# Antibody Fv variants against a response regulator receiver

The Fv covers a mostly helical surface of a response regulator receiver from Desulfovibrionaceae, along with the adjoining loops. This surface mixes acidic and basic side chains with hydrophobic patches and accessible backbone. All structures and binding outcomes described here come from computation, not measurement.

Target sequence: MSEKTTVLVVDDEERFASNMVTLLQEHDLAARAVHSGEEALDMLQREDFDVILLDVKMPGLSGIGTLEKLNRMGVDSKVIVLTGHASVDDAVTLLDLGAVDYLLKPSKTHKVLEMIRLAKEGRDLQKQAGK

Starting Fv: VH: EVQLVQSGAEVKKPGESLKISCKGSGYSVIVVADGWVRQMPGKGLEWMGDIFLYDSYITYSEKFKVQVTISADKSISTAYLQWSSLKASDTAMYYCARRDFRKNVGPINAFEYWGQGTLVTVSS VL: DIVMTQTPLSLSVTPGQPASISCRSSQSILNSSGKTLLHWYLQKPGQSPQLLIYKVSNRYSGVPDRFSGSGSGTDFTLKISRVEAEDVGVYYCSQLRGLLFTFGQGTKVEIK

The two are predicted to dock like this:
């Protein structure tokens, strides 16, 4: 039995997060949302997700700070960063922290879905290699 | 190769303040976490806490969180451990150690690099 | 907090003979991603600790292949296939679950 790809959406903009969850669910993904970095850390201590869509700009614990904490927790979920603005420094930092890629908001549905698919495939390959 | 260089040995009296340092060499990237580890005379290693240099976010061990202050100056790649009022029971060797998160594989969450240690002696 | 218990606390070994050090956690240290962040360090006399093994069984760069790590669940083992004089010191296991890091009490290895 093949299980659905699990996706956690982390974004303090609740309407955006809700719309994204609905979109992903319509495409047969098991998606859920949290609205802060702190909520994401709490959930990921107890539950596993294949892919995390992570907003950079959040009050309190930022997206970059959230990714650092996920790394120290040994969470190996694939992180795709969603940002309303990108720069070379942000891109280098996100890649240095192990994000698989980033997307500018707004992004087309098919691009988001393809990035999730590729991220899940990469995770599956890493698990088979014993990483 | 990364080197962590700690400040020199200290001899203090109870009630005095102290701030010791740990400086990383050859550094242009701040996506690292520097931790402090205590080793009391003849005893094992105890993790005290660490700081992520990028955003200065600190995680403390519950045992140490009200006893010390961890801080950093990322512009000079330096972490600090500070006491406002030393006790004789603070007599120990203090190591800094670094976890580098820039790698996608390798020693995730292991203390890969260690400083030489700072001996702190607190006696009347 | 998770407690890491090492046995034995002290070990005298004839040069060239094997050594085995046990590290047991008070509860499972498997995280939600299926990873076990169990590491081993060696502190040689008068030196800072150094990383030997990370994530149960991965040898750190420059660590000789006579060192190996194994285990799962709550029971972990560091083995030295043939102990050499340079292997003396105190061996520590460590774990990370959540954001909190814990060391075992240490195992002192000496040459007979």
């Amino acid at each position: 039995m093949s299980e659905k790809t699990t996706v956690l959406v982390v974004d303090d903009e609740e309407r955006f997060a809700s719309n994204m969850v609905t979109l992903l669910q319509e495409h047969d993904l098991a998606a859920r949302a949290v609205h802060s970095g702190e909520e994401a850390l709490d959930m990921l201590q107890r539950e596993d997700f294949d892919v995390i869509l992570l907003d950079v700009k959040m009050p309190g614990l930022s997206g970059i700070g959230t990714l650092e904490k996920l790394n120290r927790m040994g969470v190996d979920s694939k992180v795709i960063v969603l940002t309303g603005h990108a720069s070379v420094d942000d891109a280098v930092t996100l890649l240095d922290l192990g994000a698989v890629d980033y997307l500018l908001k707004p992004s087309k549905t098919h691009k988001v879905l393809e990035m999730i698919r590729l991220a899940k495939e990469g995770r599956d390959l890493q698990k088979q290699a014993g990483k | 190769e990364v080197q962590l260089v700690q400040s020199g040995a200290e001899v203090k009296k109870p009630g005095e303040s102290l701030k010791i340092s740990c400086k990383g060499s050859g550094y242009s990237v701040i996506v690292v976490a520097d931790g402090w580890v205590r080793q009391m005379p003849g005893k094992g290693l105890e993790w005290m806490g660490d700081i992520f240099l990028y955003d200065s976010y600190i995680t403390y061990s519950e045992k140490f969180k009200v006893q010390v202050t961890i801080s950093a100056d990322k512009s000079i790649s330096t972490a600090y451990l500070q006491w406002s009022s030393l006790k004789a029971s603070d007599t120990a060797m203090y190591y800094c150690a670094r976890r580098d998160f820039r790698k996608n594989v390798g020693p995730i969450n292991a203390f890969e690099y260690w400083g030489q240690g700072t001996l702190v002696t607190v006696s009347s | 907090d998770i407690v890491m218990t090492q046995t034995p606390l002290s070990l005298s070994v004839t040069p060239g003979q094997p050594a085995s050090i046990s590290c047991r956690s008070s509860q499972s240290i498997l995280n939600s991603s299926g990873k076990t962040l169990l590491h081993w360090y060696l502190q040689k006399p008068g030196q800072s600790p150094q990383l030997l093994i990370y994530k149960v069984s991965n040898r750190y760069s420059g660590v000789p292949d006579r060192f190996s790590g194994s285990g799962s669940g709550t029971d972990f083992t560091l083995k030295i296939s043939r102990v050499e004089a340079e292997d003396v010191g105190v061996y520590y296991c460590s774990q990370l679950r959540g954001l909190l890091f814990t060391f075992g009490q240490g195992t002192k290895v000496e040459i007979k």

Binder residues carry HC for the heavy chain or LC for the light chain, and residues without either prefix belong to the target. Numbering is sequential along each chain, not by an antibody scheme.

At the start, the heavy chain lies across target I64, E68, K69 and R72 and reaches T93 to L97. The light chain covers M73 to D76 and the region around L44. Each variant is made from the baseline, the best design so far, and compared with it.

## HC R99Q

HC R99Q, in CDR-H3, gives a better predicted binder and becomes the baseline. The arginine puts a positive charge near target R72, whereas the neutral glutamine only grazes that residue. Relief of repulsion is the likely benefit, though LC R97 also gains a hydrogen bond to the Q45 backbone.

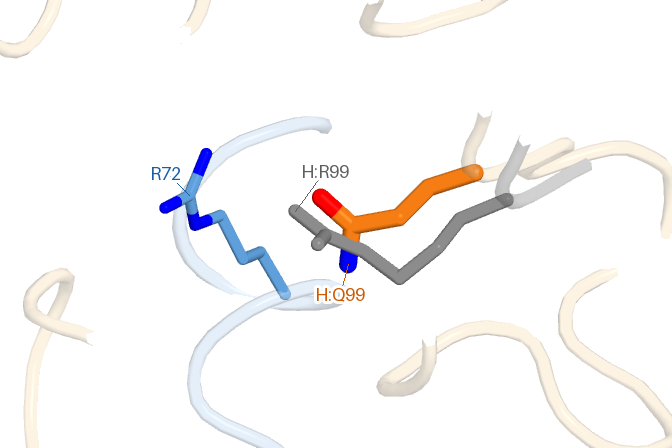
HC R99Q beside target R72, with the old side chain in gray, the new one in orange and target residues in blue. These views use one predicted model apiece and draw its polar contacts as dashes; the discussion ignores those that don't recur across predictions.

## LC S33N

LC S33N, in CDR-L1, underperforms in silico, so the serine stays. Serine hydrogen-bonds to the side chain and backbone of target D76. The longer asparagine keeps the side-chain bond but shifts its backbone bond to G74, and LC R97 loses its bond to Q45. A short hydroxyl side chain seems to fit this loop better.

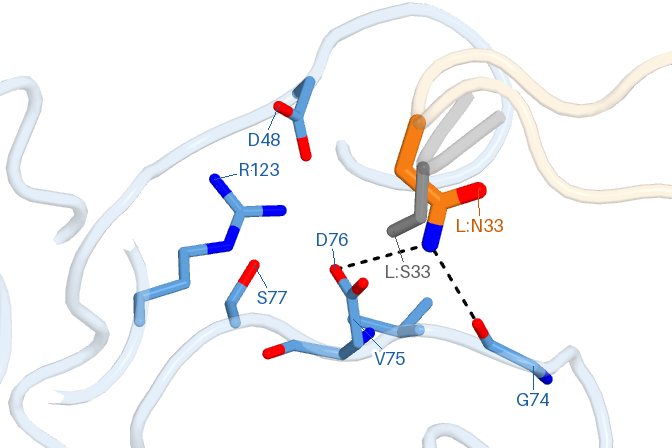
LC S33N with target G74, V75, D76 and S77.

## LC F101W

LC F101W, in CDR-L3, leaves predicted binding about the same and is not kept. Phenylalanine rests against target R72, while tryptophan finds no lasting contact, and HC N109 loses its bond to the R72 backbone. The contacts do not explain why these losses cost so little.

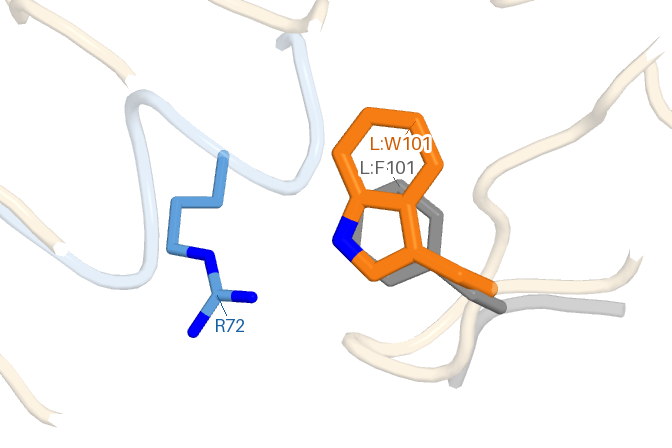
LC F101W near target R72.

## HC F52A

HC F52A, in CDR-H2, is predicted to stabilize the complex and is carried forward. The ring lies against target E68, whereas alanine hardly reaches E68 or K69. Nearby, HC D55 gains a salt bridge with K69, although it also approaches the like-charged E68. In this background, the new bridge may outweigh the lost packing.

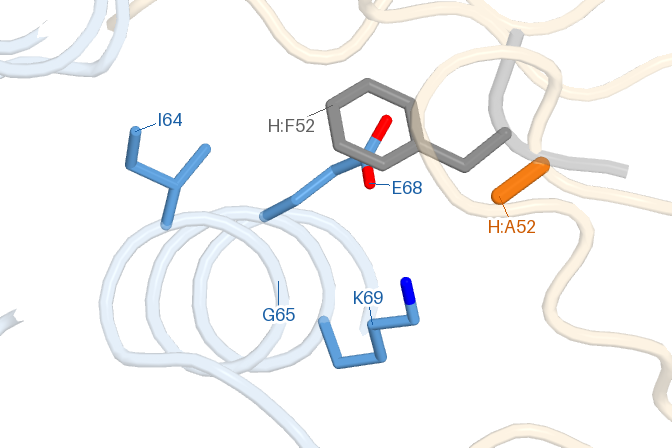
HC F52A with target I64, G65, E68 and K69.

## HC F101M and LC S33R

Together, HC F101M and LC S33R make a far poorer predicted binder, and neither is kept. In CDR-H3, methionine retains the phenylalanine's contact with target E68 but loses R72 and the backbone hydrogen bond to N71. The light-chain arginine gives up the serine's bonds to D76 and engages N71.

The whole pose shifts. HC V31 moves from L97 to I64, HC Y54 bonds to D90, and HC D55 trades its K69 salt bridge for a bond to the S62 backbone. Arginine may be too long for the site beside D76, but the effects of the mutations cannot be separated.

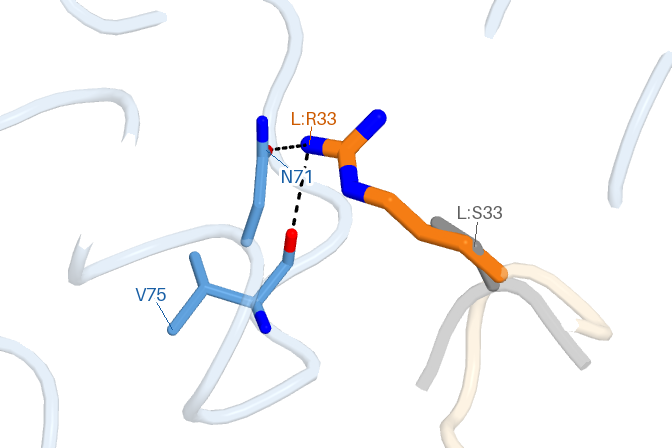
LC S33R with target N71 and V75, the old binder laid onto the new pose.

## HC V31T and HC N109D

Pairing HC V31T with HC N109D is expected to hurt, and the baseline stands. In CDR-H1, threonine contacts target L97 just as valine does. In CDR-H3, aspartate loses the asparagine's hydrogen bonds to the N71 and R72 backbone. An amide can donate to backbone carbonyls and a carboxylate cannot, which makes HC N109D the likelier cause, though it is not tested alone.

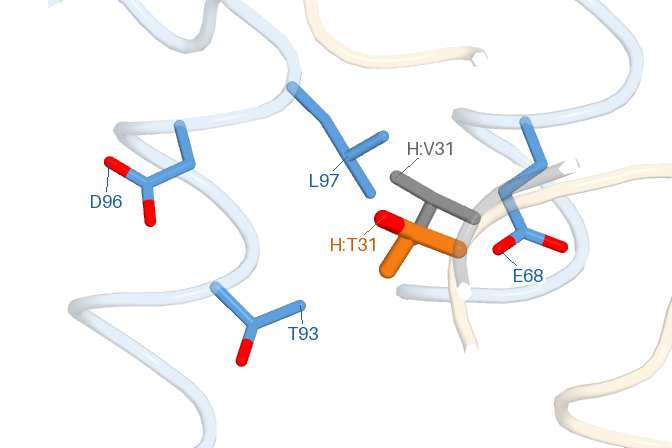
HC V31T with target E68, T93, D96 and L97.

## LC N31Q

LC N31Q is predicted to destabilize the complex and is dropped. Asparagine hydrogen-bonds to the backbone of target M73 and G74, while glutamine holds only M73. LC S33 also loses its bonds to D76, and HC Y57 leaves L61. The extra methylene probably puts CDR-L1 out of register with the target loop.

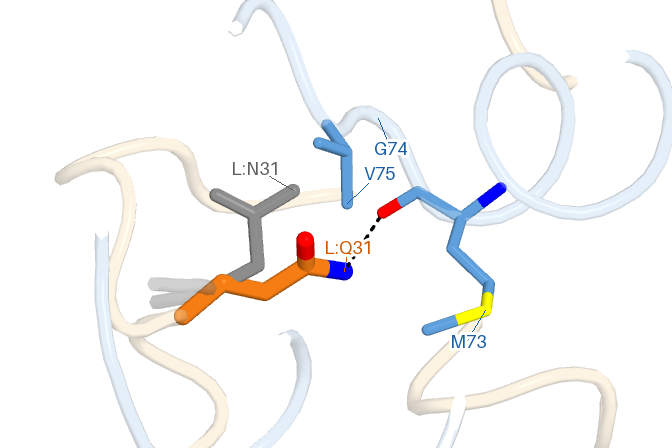
LC N31Q with target M73, G74 and V75.

## HC F101K

With HC F101K, the Fv is a poorer predicted binder, so phenylalanine remains. Lysine preserves the packing against target E68 and R72 and the backbone bond to N71, but brings a positive charge close to R72. As at HC position 99, repulsion is a plausible cost, even with the acidic E68 nearby.

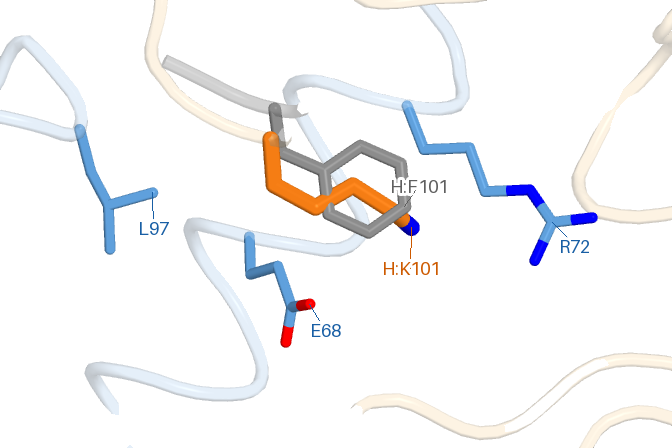
HC F101K with target E68, R72 and L97.

## HC V31G

HC V31G outperforms the baseline in silico and replaces it. Valine's contact with target L97 gives way to a hydrogen bond from the glycine backbone to E68. Neighboring HC I30 settles against T93 and L97, and HC F101 adds packing with N71, while LC L96 loses R72. Glycine's flexibility may let CDR-H1 reach E68 while still covering the hydrophobic patch.

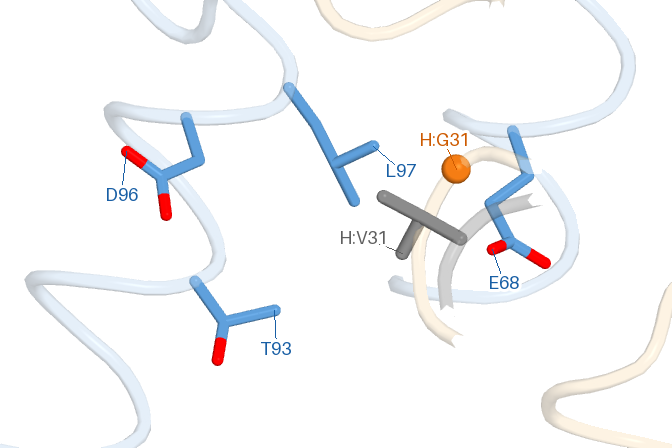
HC V31G with target E68, T93, D96 and L97.

## HC F101Y

HC F101Y makes little difference to predicted binding and is not adopted. Tyrosine lies against target E68, N71 and R72 as phenylalanine does and keeps the backbone bond to N71, though HC K103 loses contact with N71. The added hydroxyl appears to find no partner.

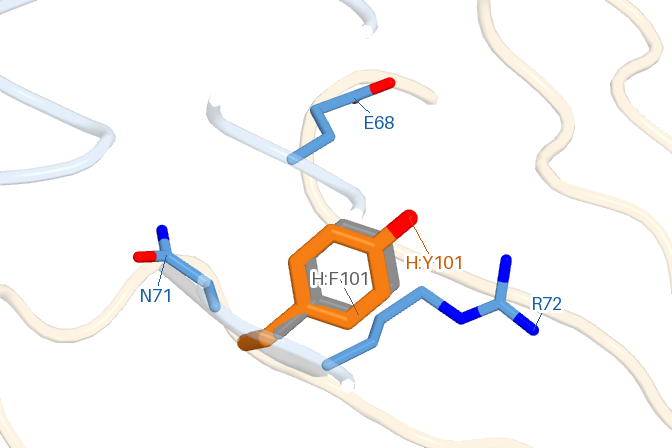
HC F101Y with target E68, N71 and R72.

## HC A52F and HC F101I

The combination of HC A52F and HC F101I is expected to help, and both enter the baseline. The restored ring at HC position 52 presses against target E68, K69 and R72, which alanine only brushes. Isoleucine gives up packing with N71 but keeps the backbone bond to it and the contacts with E68 and R72. HC Q99 now lies against R72 and hydrogen-bonds to it, and LC L96 regains contact there.

Since removing the same ring is favorable in an earlier background, its value probably depends on its neighbors. The smaller isoleucine may let the binder close around R72, but neither mutation can be credited alone.

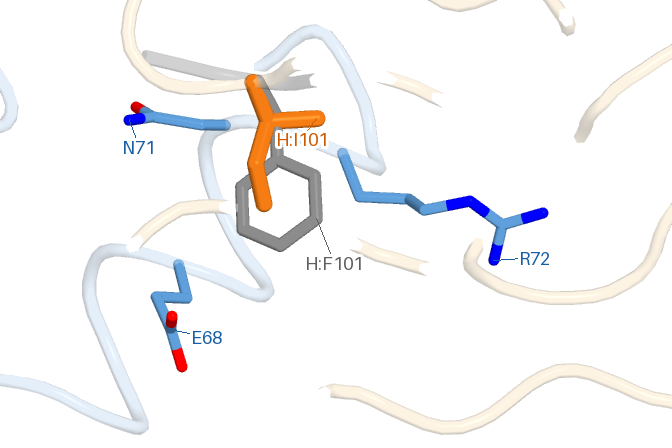
HC F101I with target E68, N71 and R72.

## HC A110G

HC A110G is about neutral in silico, and alanine is retained. Neither residue makes a persistent target contact from this CDR-H3 position, so the methyl group seems to matter little.

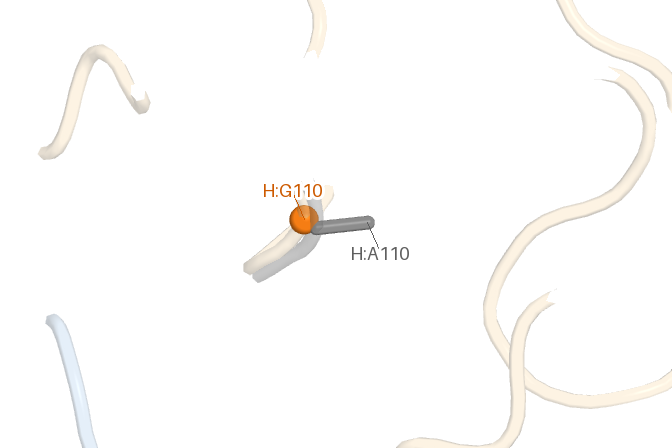
HC A110G, with no target residue close enough to be drawn.

## HC I101N and LC G98I

The variant carrying HC I101N and LC G98I roughly matches the baseline in predicted binding and is set aside. Asparagine keeps the backbone bond to target N71 and the contact with R72 but loses E68. In CDR-L3, isoleucine rests on Q45, which glycine scarcely reaches, while LC L99 loses K69. The effects may be individually small or may cancel.

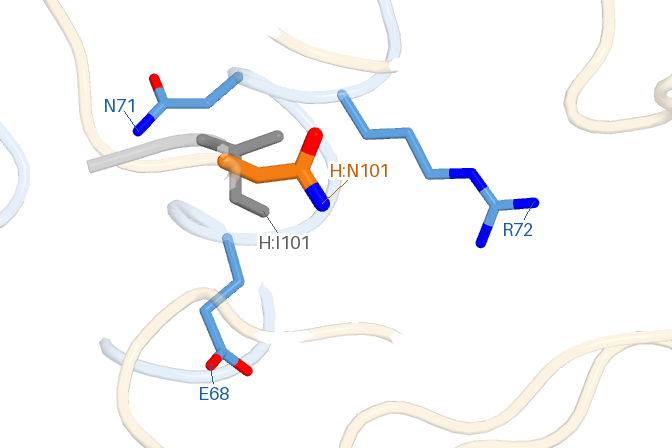
HC I101N with target E68, N71 and R72.

## HC N104L and LC S32E

Predicted binding stays about level with HC N104L and LC S32E, so neither is carried forward. Leucine makes fuller contact with target G98 than asparagine does. Glutamate lies along Q45, R46 and E47 but lacks the serine's hydrogen bond to the L44 backbone. The added packing brings no evident net gain.

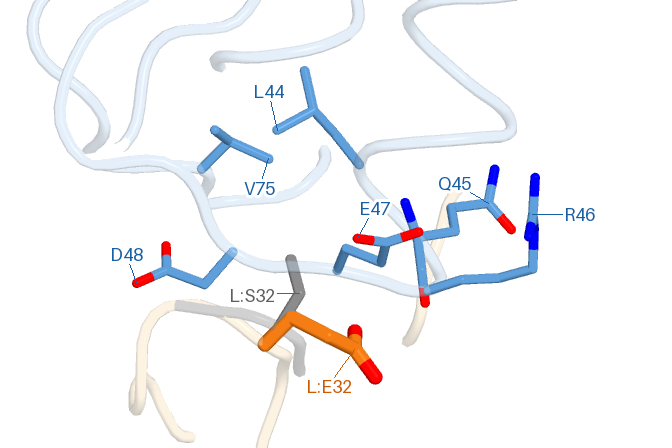
LC S32E with target L44 to D48 and V75.

## LC S32T

LC S32T is expected neither to help nor to hurt, and the baseline is unchanged. Threonine keeps the hydrogen bond to the target L44 backbone and extends contact from E47 to Q45, R46 and D48. These polar residues may offer little reward for extra coverage.

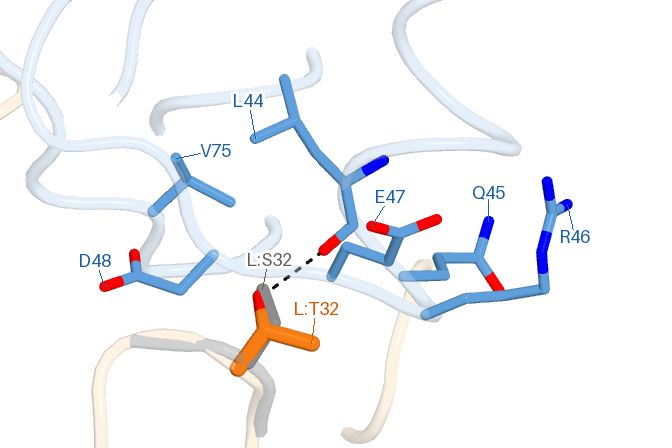
LC S32T with target L44 to D48 and V75.

## The design with HC V31G, HC R99Q and HC F101I

The best design overall carries HC V31G, HC R99Q and HC F101I, with HC F52 restored and the light chain unchanged. It is a far better predicted binder than the start, and its interface is modelled with confidence.

Final Fv: VH: EVQLVQSGAEVKKPGESLKISCKGSGYSVIGVADGWVRQMPGKGLEWMGDIFLYDSYITYSEKFKVQVTISADKSISTAYLQWSSLKASDTAMYYCARQDIRKNVGPINAFEYWGQGTLVTVSS VL: DIVMTQTPLSLSVTPGQPASISCRSSQSILNSSGKTLLHWYLQKPGQSPQLLIYKVSNRYSGVPDRFSGSGSGTDFTLKISRVEAEDVGVYYCSQLRGLLFTFGQGTKVEIK

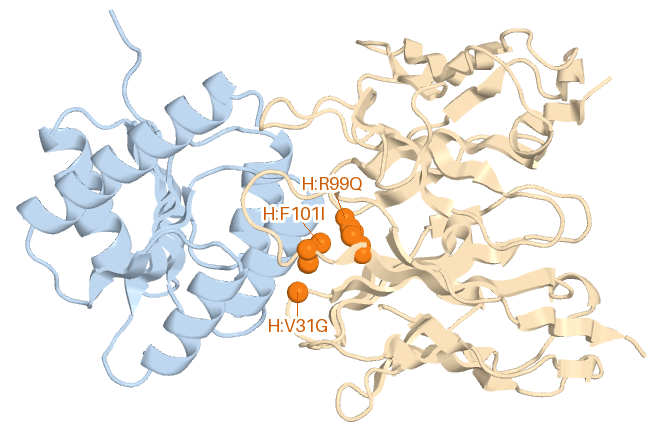
The whole final complex, with the target in pale blue, the binder in pale orange and side chains that differ from the start as orange spheres.

## What this target wants from a binder

The predictions favor an interface built around target R72. HC D50 supplies a salt bridge and HC Q99 a neutral hydrogen-bonding partner, while HC F52, HC I101, LC L96 and LC L99 surround it with nonpolar side chains. HC position 101 accepts several uncharged residues, and its size is best judged together with HC position 52. Beside this center, the models favor glycine at HC position 31 for backbone access to E68, with hydrophobic HC I30 over T93 and L97 and acidic HC D55 facing K69.

Along target N71 to D76, the predictions favor short hydrogen-bond donors: asparagine at HC position 109 and LC position 31, and serine at LC position 33. LC K35 adds a salt bridge to D76. The mutations tried at LC position 32 and HC positions 104 and 110 have little net effect. The main things to avoid, by these predictions, are positive charge near R72, longer side chains at LC positions 31 and 33, and probably a carboxylate at HC position 109.